Reworking a minibinder against a Fodinibius integrase SAM-like domain

The binder covers a mostly helical surface of the target, a mix of aromatic, aliphatic and positively charged side chains bordered by the N-terminal tail and a short loop. The target is an integrase SAM-like N-terminal domain-containing protein from Fodinibius, and the sequence may represent just one domain of it. The 92-residue binder meets it with its second and third helices. All structures and outcomes here are computed predictions, with no experiment behind them.

Target sequence: MGKSVLLSKIRTEIRRKEMSYYTEQTYIGWITRFIYYHNLEHPNNMGEQEVVEFLNYLVTDRDVPDFIQNQAQEAIQFLYRHVIGKPLSSLKGLIKGHTSHDYQSRSSNRKQQITPS

Starting binder: SAIEILAEISDKFKEIRELFDFIENNDDPKERFKAERELVDLYGELFEIREKVEKDKSISPETKQIYINILYAAMEYLIKFFEKRLAILDNQ

A model of the two together, with the target as the first chain:
């Protein structure tokens, strides 16, 4: 067991849309983190609330800047639109990450979810 | 600096090795999954270091490529590990 039908479908859709390898790895990473955040719940059984909870966690607990949070949202929206087939509605209660230029450059976990702005 | 980033990468690799050692030597499914979630967090930290390296104009192209290759290899290894776990969802 080393292959996931879900991840294979995601890769197939990404490649069919001729997206870059960087985008493929980034989306797989975000979708994997989303599923693990919800204790390996299948995306078919999750929706807007679970997505908002994860995206907010990235800001409140991991302190990621807005551009990283936006990447996560984009990857998860791709999952639901093109793989699950149930595009997400509005994400009520979303807490937006700070502008990346305000993001402090740190050498440790103080900036774990951070980049130089 | 490039030296500070290398230290960050080294620290994360040490943490990852320790978590894999824990997973290998622990039979409690709940504790193993807790360690897996920590590995997922470390994956996210490697991703952020990679973005930092990509955007840092003060790092030489040669050094940047070396760090990106190292990070990419580690991140791909972790994804393959996580995929084994995610494949369990297919059997429900």
């Amino acid at each position: 067991m080393g292959k996931s039908v879900l991840l294979s479908k995601i890769r197939t859709e990404i490649r069919r849309k001729e997206m870059s390898y960087y985008t493929e790895q980034t989306y797989i990473g975000w979708i994997t983190r989303f599923i693990y955040y919800h204790n390996l719940e299948h995306p078919n059984n999750m929706g807007e609330q679970e997505v908002v909870e994860f995206l907010n966690y990235l800001v409140t607990d991991r302190d990621v800047p807005d551009f990283i949070q936006n990447q996560a949202q984009e990857a998860i929206q791709f999952l639901y639109r093109h793989v699950i087939g149930k595009p997400l509605s509005s994400l009520k209660g979303l807490i937006k990450g700070h502008t990346s230029h305000d993001y402090q450059s740190r050498s440790s976990n103080r900036k774990q979810q951070i980049t130089p702005s | 600096s490039a030296i500070e980033i290398l230290a960050e990468i080294s620290d994360k690799f040490k943490e990852i090795r320790e978590l894999f050692d824990f997973i290998e030597n622990n039979d409690d499914p709940k504790e193993r999954f807790k360690a897996e979630r920590e590995l997922v967090d470390l994956y996210g930290e490697l991703f952020e270091i990679r973005e930092k390296v990509e955007k840092d104009k003060s790092i030489s192209p040669e050094t940047k490529q070396i760090y990106i290759n190292i990070l990419y290899a580690a991140m791909e290894y972790l994804i393959k590990f996580f995929e084994k776990r995610l494949a369990i969802l297919d059997n429900q």

Every swap is in the binder. Each trial is made from, and compared with, the best design so far, which I call the baseline.

Trial 1 makes R37H, L86N and A87L, and ranks far worse. In the baseline, R37 on helix 2 hydrogen bonds to target N39, while on helix 3 L86 rests against target L7, T32 and I35 and A87 touches target S4. The variant cannot be placed reliably, so its contacts are unknown. A polar asparagine in leucine's greasy site is a plausible culprit, though it is not tested alone.

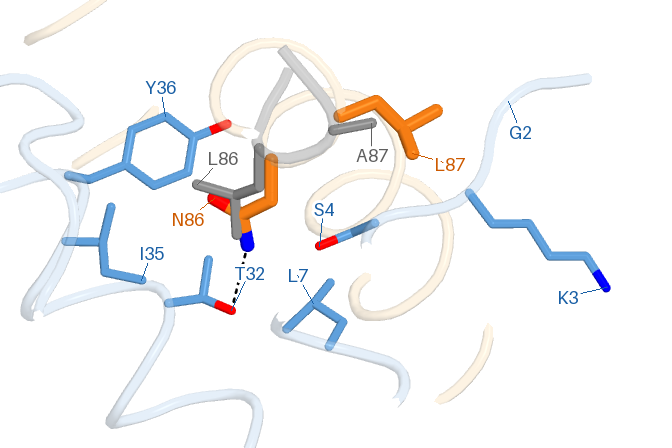
L86N and A87L near target S4, L7, T32 and I35, with old side chains gray, new ones orange and target residues blue. In every panel, a dashed line is a polar contact in that particular model; only those that persist from model to model count as bonds in the text.

Trial 2, with I79R, E83I and K84Y on helix 3, comes out far behind in the prediction. Originally I79 lies on target I28, K84 touches target G2, and E83 contacts target K3, S4 and L7, with a hydrogen bond to the S4 backbone and a salt bridge to R11. No trustworthy pose emerges. Adding a positive charge and removing an acid near the target's arginine could both hurt.

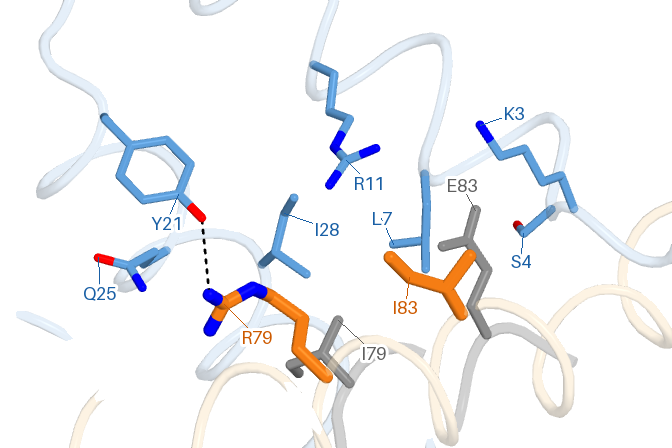
E83I and I79R near target S4, L7, R11 and I28.

Trial 3 combines E36D, G44V and N91Q and ranks worse. The shorter D36 still touches target Y36 but loses the hydrogen bond to it. V44 fills space against target W30 and R33, where glycine hardly reached, and position 91 makes no lasting contact either way. Helix 3 also loses contacts with target I35, Y36 and L40, so the new packing may come at the expense of the fit elsewhere.

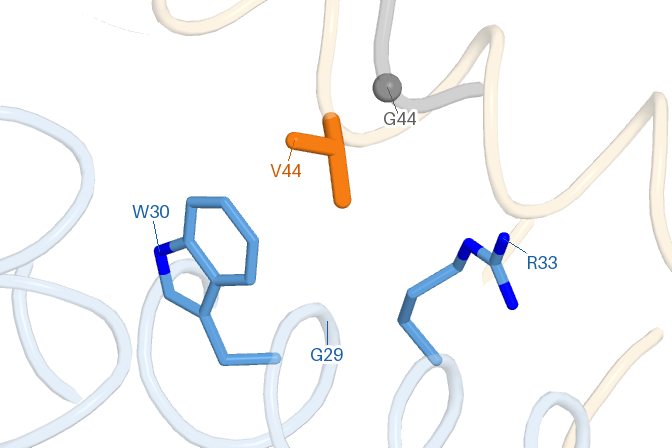
G44V beside target G29, W30 and R33.

With R37S and E83D, trial 4 leaves the ranking about level. S37 gives up the hydrogen bond to target N39 and only grazes Y36. D83, though shorter than glutamate, keeps the salt bridge to target R11 and the bond to the S4 backbone, and adds a backbone-to-backbone hydrogen bond with S4. Either both swaps are tolerated or their effects cancel.

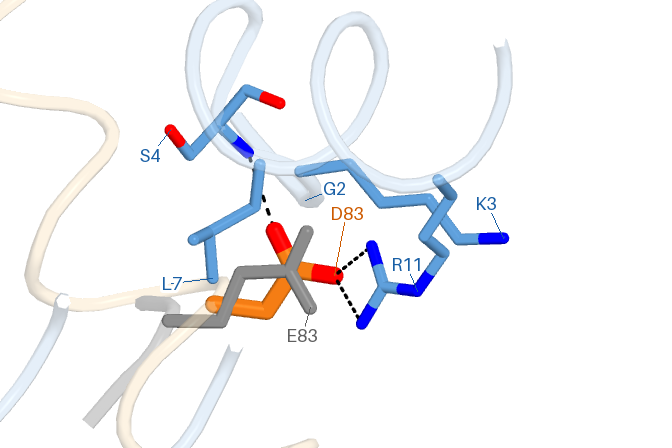
E83D among target K3, S4, L7 and R11.

Trial 5 introduces K52L and A87Y, and the ranking hardly moves. L52 on helix 2 reaches target Y103, which the lysine did not steadily touch. Y87 spreads over target G2, K3 and S4, where alanine met only S4. The tail seems to have room for a large ring, but the extra contact brings no predicted benefit.

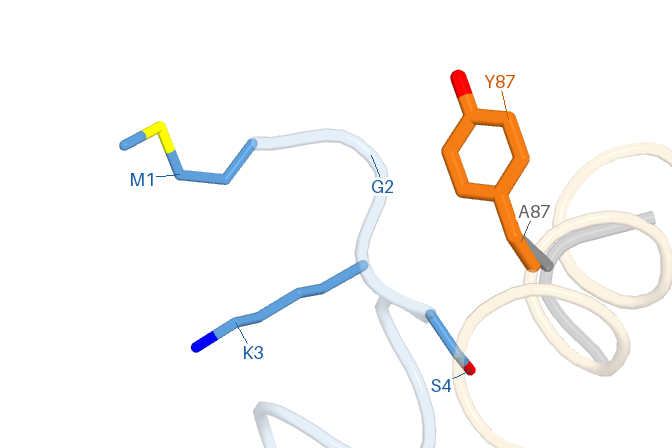
A87Y along target M1, G2, K3 and S4.

In trial 6, R37H, D41Q and E83L put the design far behind. H37 trades the bond to target N39 for one to the Y36 backbone. Q41 keeps a hydrogen bond to target Y57 but loses the salt bridge to R62. L83 lies against target L7 and I28, without the links to S4 and R11. Neutralizing acids that face arginines is the likeliest explanation, although their shares cannot be separated.

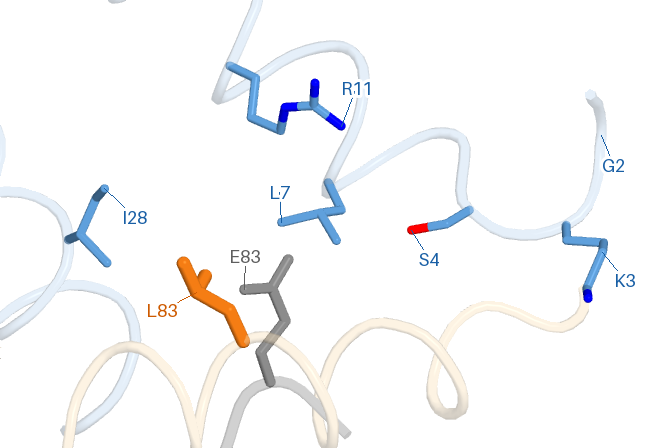
E83L near target S4, L7, R11 and I28.

Trial 7 pairs L86Q with A87G and ranks far worse. The baseline's L86 sits on target L7, T32 and I35, and A87 on target S4, but the variant yields no dependable pose to compare. Glutamine brings a polar amide to a largely nonpolar patch, and glycine may loosen the end of helix 3.

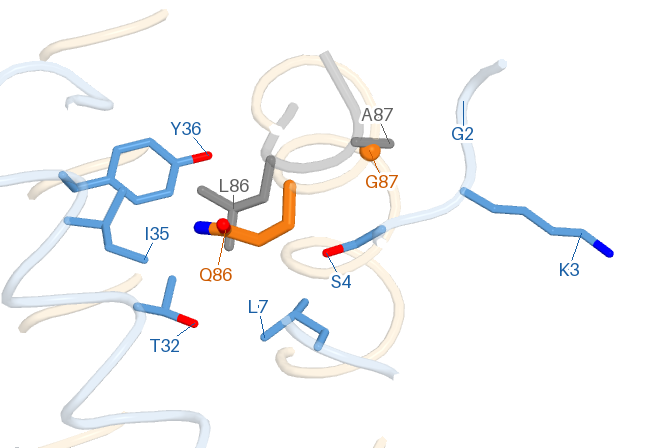
L86Q and A87G near target S4, L7, T32 and I35.

E83I and N91H, in trial 8, come out behind the baseline. I83 retains only the contact with target L7, as a hydrocarbon side chain can neither accept a hydrogen bond from the S4 backbone nor pair with R11. Position 91 stays off the target before and after, which makes the lost acid the more likely cause.

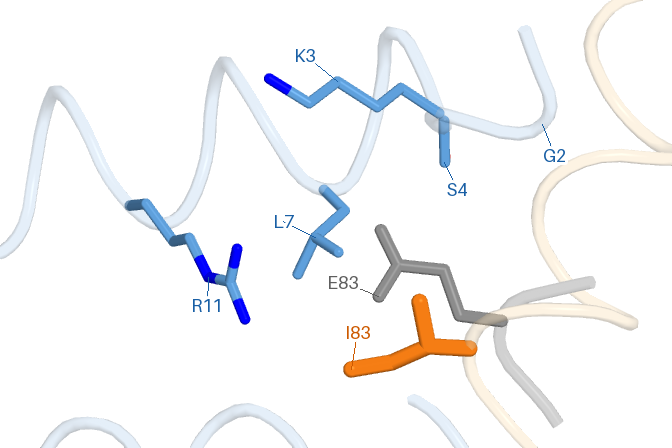
E83I beside target K3, S4, L7 and R11.

Trial 9 makes F33V, E45G and L89M, and it ranks worse. On helix 2, F33 covers target Y36, N39 and L40, and E45 pairs with target R62; neither smaller replacement keeps a steady contact. M89 preserves leucine's packing on target L40 and H42 and adds I35. That gain apparently cannot offset losing an aromatic ring and a salt bridge.

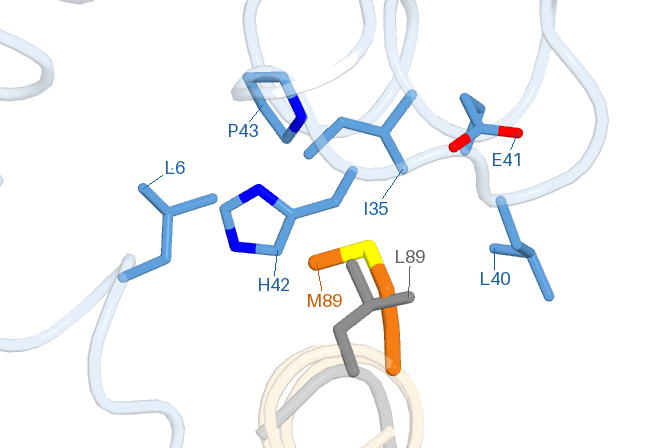
L89M near target I35, L40 and H42.

For trial 10 the swaps are F82L, E83D and N91K, and the result is far worse. L82 still touches target T32 and Y36, D83 keeps its bonds to target S4 and R11, and K91 is no more engaged than asparagine was. The binder shifts, however, and loses contact with target Q25 and L40. Since E83D was tolerated in trial 4, the smaller residue at 82 is a suspect, but the contacts do not explain so large a drop.

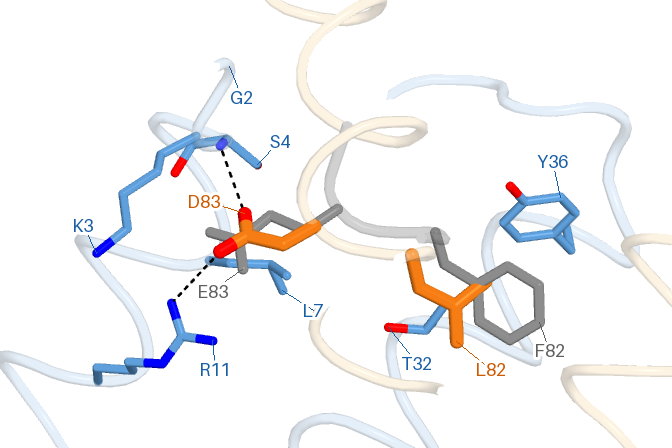
E83D and F82L near target S4, R11, T32 and Y36.

Trial 11 brings together Y43F, F47M and E83D and comes out ahead. F43 sits over target G29 as tyrosine did, without the hydroxyl. The flexible M47 keeps the contact with target T26 and also reaches W30. D83 holds target R11 and again adds the backbone-to-backbone bond with S4. Binder R50 gains a hydrogen bond to target T26, while helix 3 loses contacts with target Q25, I35 and L40. A closer fit of helix 2 may be responsible, though no swap is isolated. All three carry forward into the new baseline.

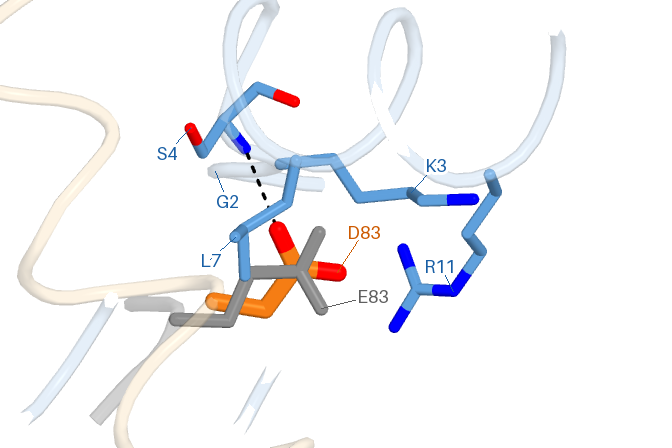
E83D next to target K3, S4, L7 and R11.

Trial 12, E45Q with D83E, ranks worse than this baseline. The neutral Q45 loses the salt bridge to target R62. The restored E83 still bonds to the target S4 backbone, but lacks the backbone-to-backbone bond and, in this model, the salt bridge to R11. Added packing on target Y21, Q25 and I35 does not seem to make up for the lost charge pairs.

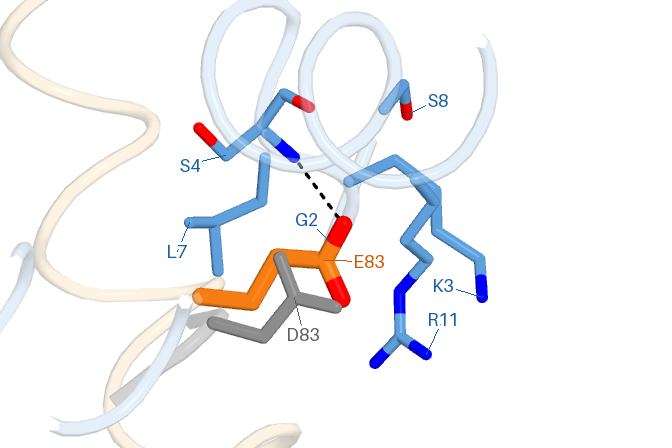
D83E near target K3, S4, L7 and R11.

D83N, L86T and A87R leave trial 13 far behind in the prediction. N83 is close to aspartate in shape, yet it touches only target L7 and loses the bonds to S4 and R11, suggesting that charge matters here. T86 merely brushes target S4 and L7, where leucine packed against L7 and T32. R87 adds target S4 to the contacts with G2 and K3, but brings positive charge to an already basic region.

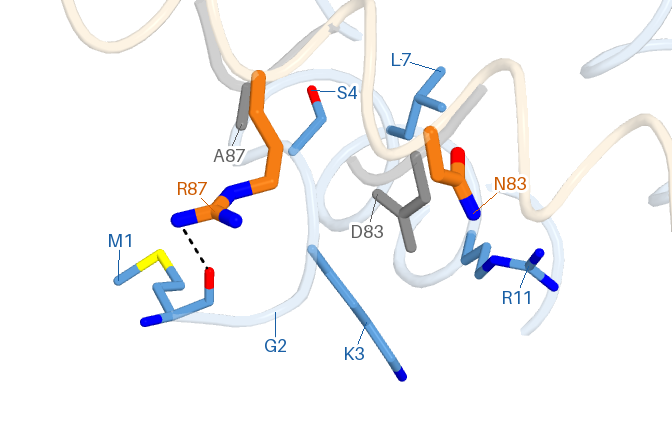
D83N and A87R near target G2, K3, S4 and R11.

Trial 14 makes I3E and S10Q, with no appreciable change in rank. Both lie on helix 1, and neither position holds a steady target contact before or after. Binder L86 regains target I35, but otherwise this is what one would expect of swaps outside the interface.

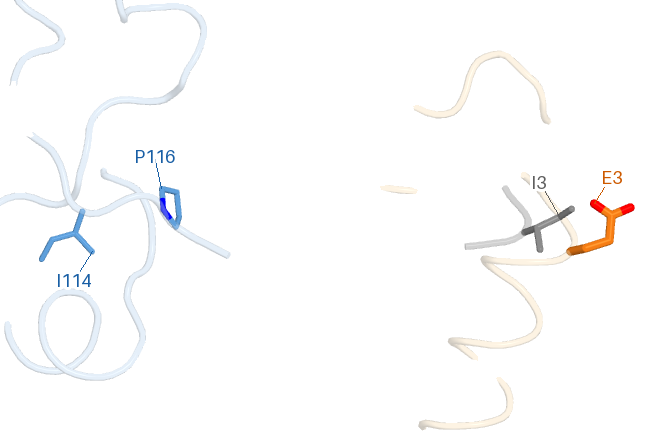
I3E, shown with target I114 and P116.

G44E and E45Y, in trial 15, finish roughly even with the baseline. E44 lies on target W30 and forms a salt bridge with R33, which glycine scarcely touched. Y45 gives up the salt bridge to target R62 and only skims S107. Elsewhere binder E76 pairs with target R11, while some packing on target T32 and R62 disappears. The new charge pairs may compensate for the lost one.

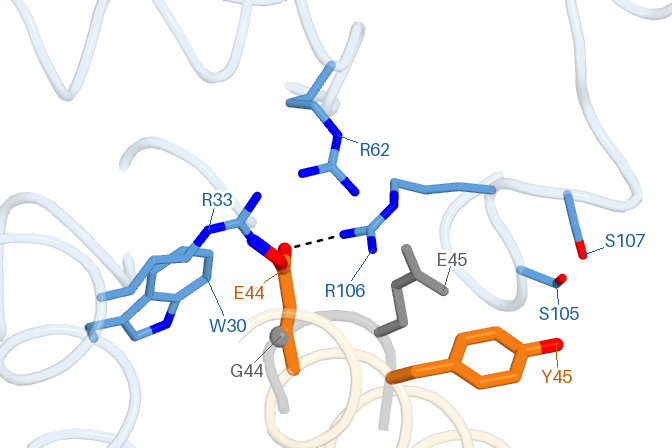
E45Y and G44E near target W30, R33, R62 and S107.

Trial 16 uses E76V, A87Q and L89G and ranks far worse. V76 cannot make glutamate's hydrogen bond to target Y21, and G89 leaves almost nothing of leucine's packing on target I35, L40 and H42. Binder R50 also loses its bond to target T26. Q87 gains a hydrogen bond to the target G2 backbone, but weakening helix 3's contacts at two separate points probably outweighs it.

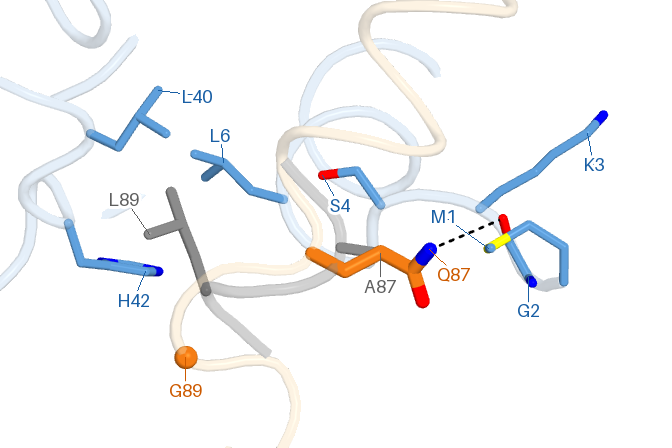
A87Q and L89G near target G2, K3, L40 and H42.

With V40A and K57P, trial 17 ranks better. A40 on helix 2 keeps valine's contacts with target R33 and Y36 and drops T32, while binder M47 now also reaches target G29. Position 57, in a binder loop, has no steady target contact as either residue. Alanine may let the helix settle closer, and proline may stiffen the loop, but the two are not tested apart. Both join the baseline.

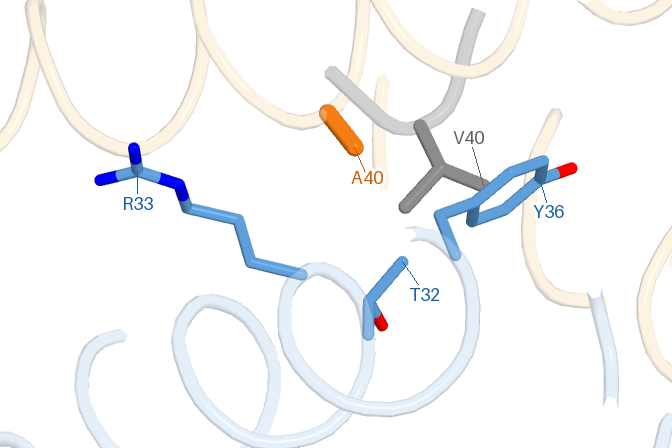
V40A beside target T32, R33 and Y36.

Trial 18 makes K55A and I79L and ranks about the same. K55, late in helix 2, only just reaches target F67, whereas A55 touches target Y103 and R106; binder E51 and K52 also meet Y103. L79 rests on target I28 just as isoleucine did. As in trial 5, contact with Y103 brings no predicted advantage.

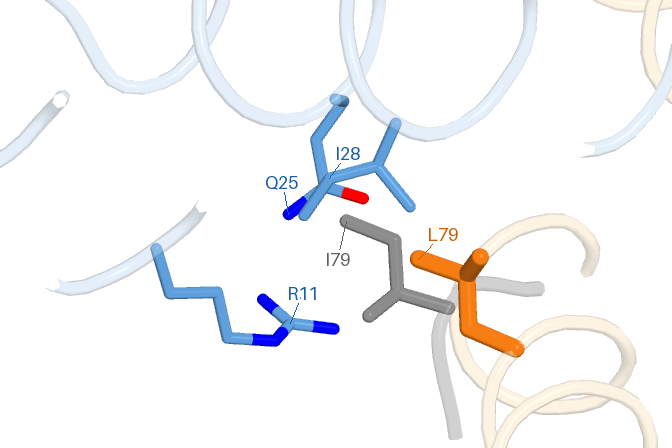
I79L near target R11, Q25 and I28.

In trial 19, E15Q, K34N and L86K come out far behind. Positions 15 and 34 have no steady target contact in either form. K86 abandons leucine's site on target L7, I35 and Y36 and touches S4 instead; the binder shifts, and its E76 loses a hydrogen bond to target Q25. The likely cause is a charged side chain that the hydrophobic patch cannot accommodate.

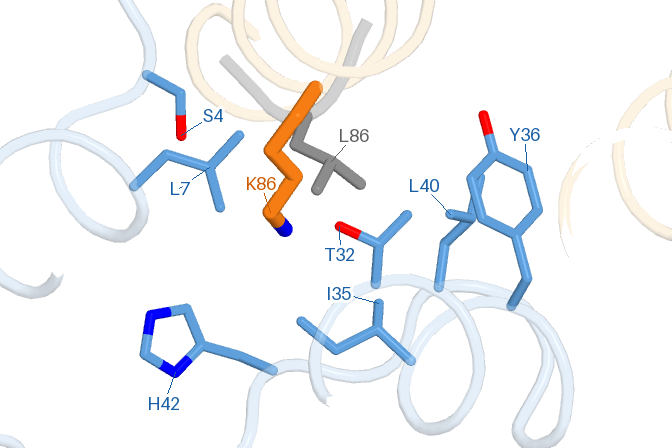
L86K near target S4, L7, I35 and Y36.

The best design overall is that of trial 17, carrying V40A, Y43F, F47M, K57P and E83D. It ranks far better than the start, and its interface is predicted with confidence.

Final binder: SAIEILAEISDKFKEIRELFDFIENNDDPKERFKAERELADLFGELMEIREKVEKDPSISPETKQIYINILYAAMEYLIKFFDKRLAILDNQ

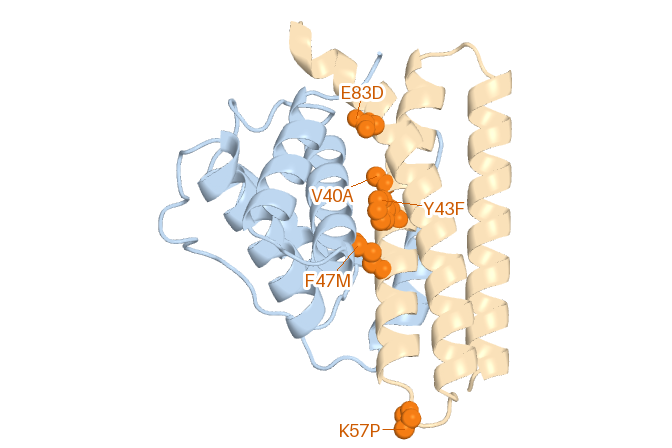
The final complex, with the target pale blue, the binder pale orange and the side chains that differ from the start as orange spheres.

The predictions favor a binder that combines hydrophobic packing with acids facing the target's arginines. On helix 3, they favor leucine at 86 against target L7, I35 and Y36, and an acid at 83, aspartate in the best design, linking the target S4 backbone and R11. Every variant with a polar residue at 86 ranks far worse, and every one without an acid at 83 falls behind, though always alongside other swaps. The best design also keeps F82 on target T32 and Y36, an aliphatic residue at 79 on target I28, L89 on target L40 and H42, and E76 bonded to target Y21 and Q25.

On helix 2, the favored arrangement has F33 and E36 against target Y36, a small A40 beside target R33 and Y36, and nonpolar F43 and M47 over the stretch from target T26 to W30. Binder D41 pairs with target R33 and R62, and E45 with R62. The predictions argue against removing these acids without a replacement charge pair, and against shrinking the hydrophobic residues at 33, 82 and 89, although that evidence comes from combined swaps. Extra contact with the target's N-terminal tail or Y103 shows no predicted gain.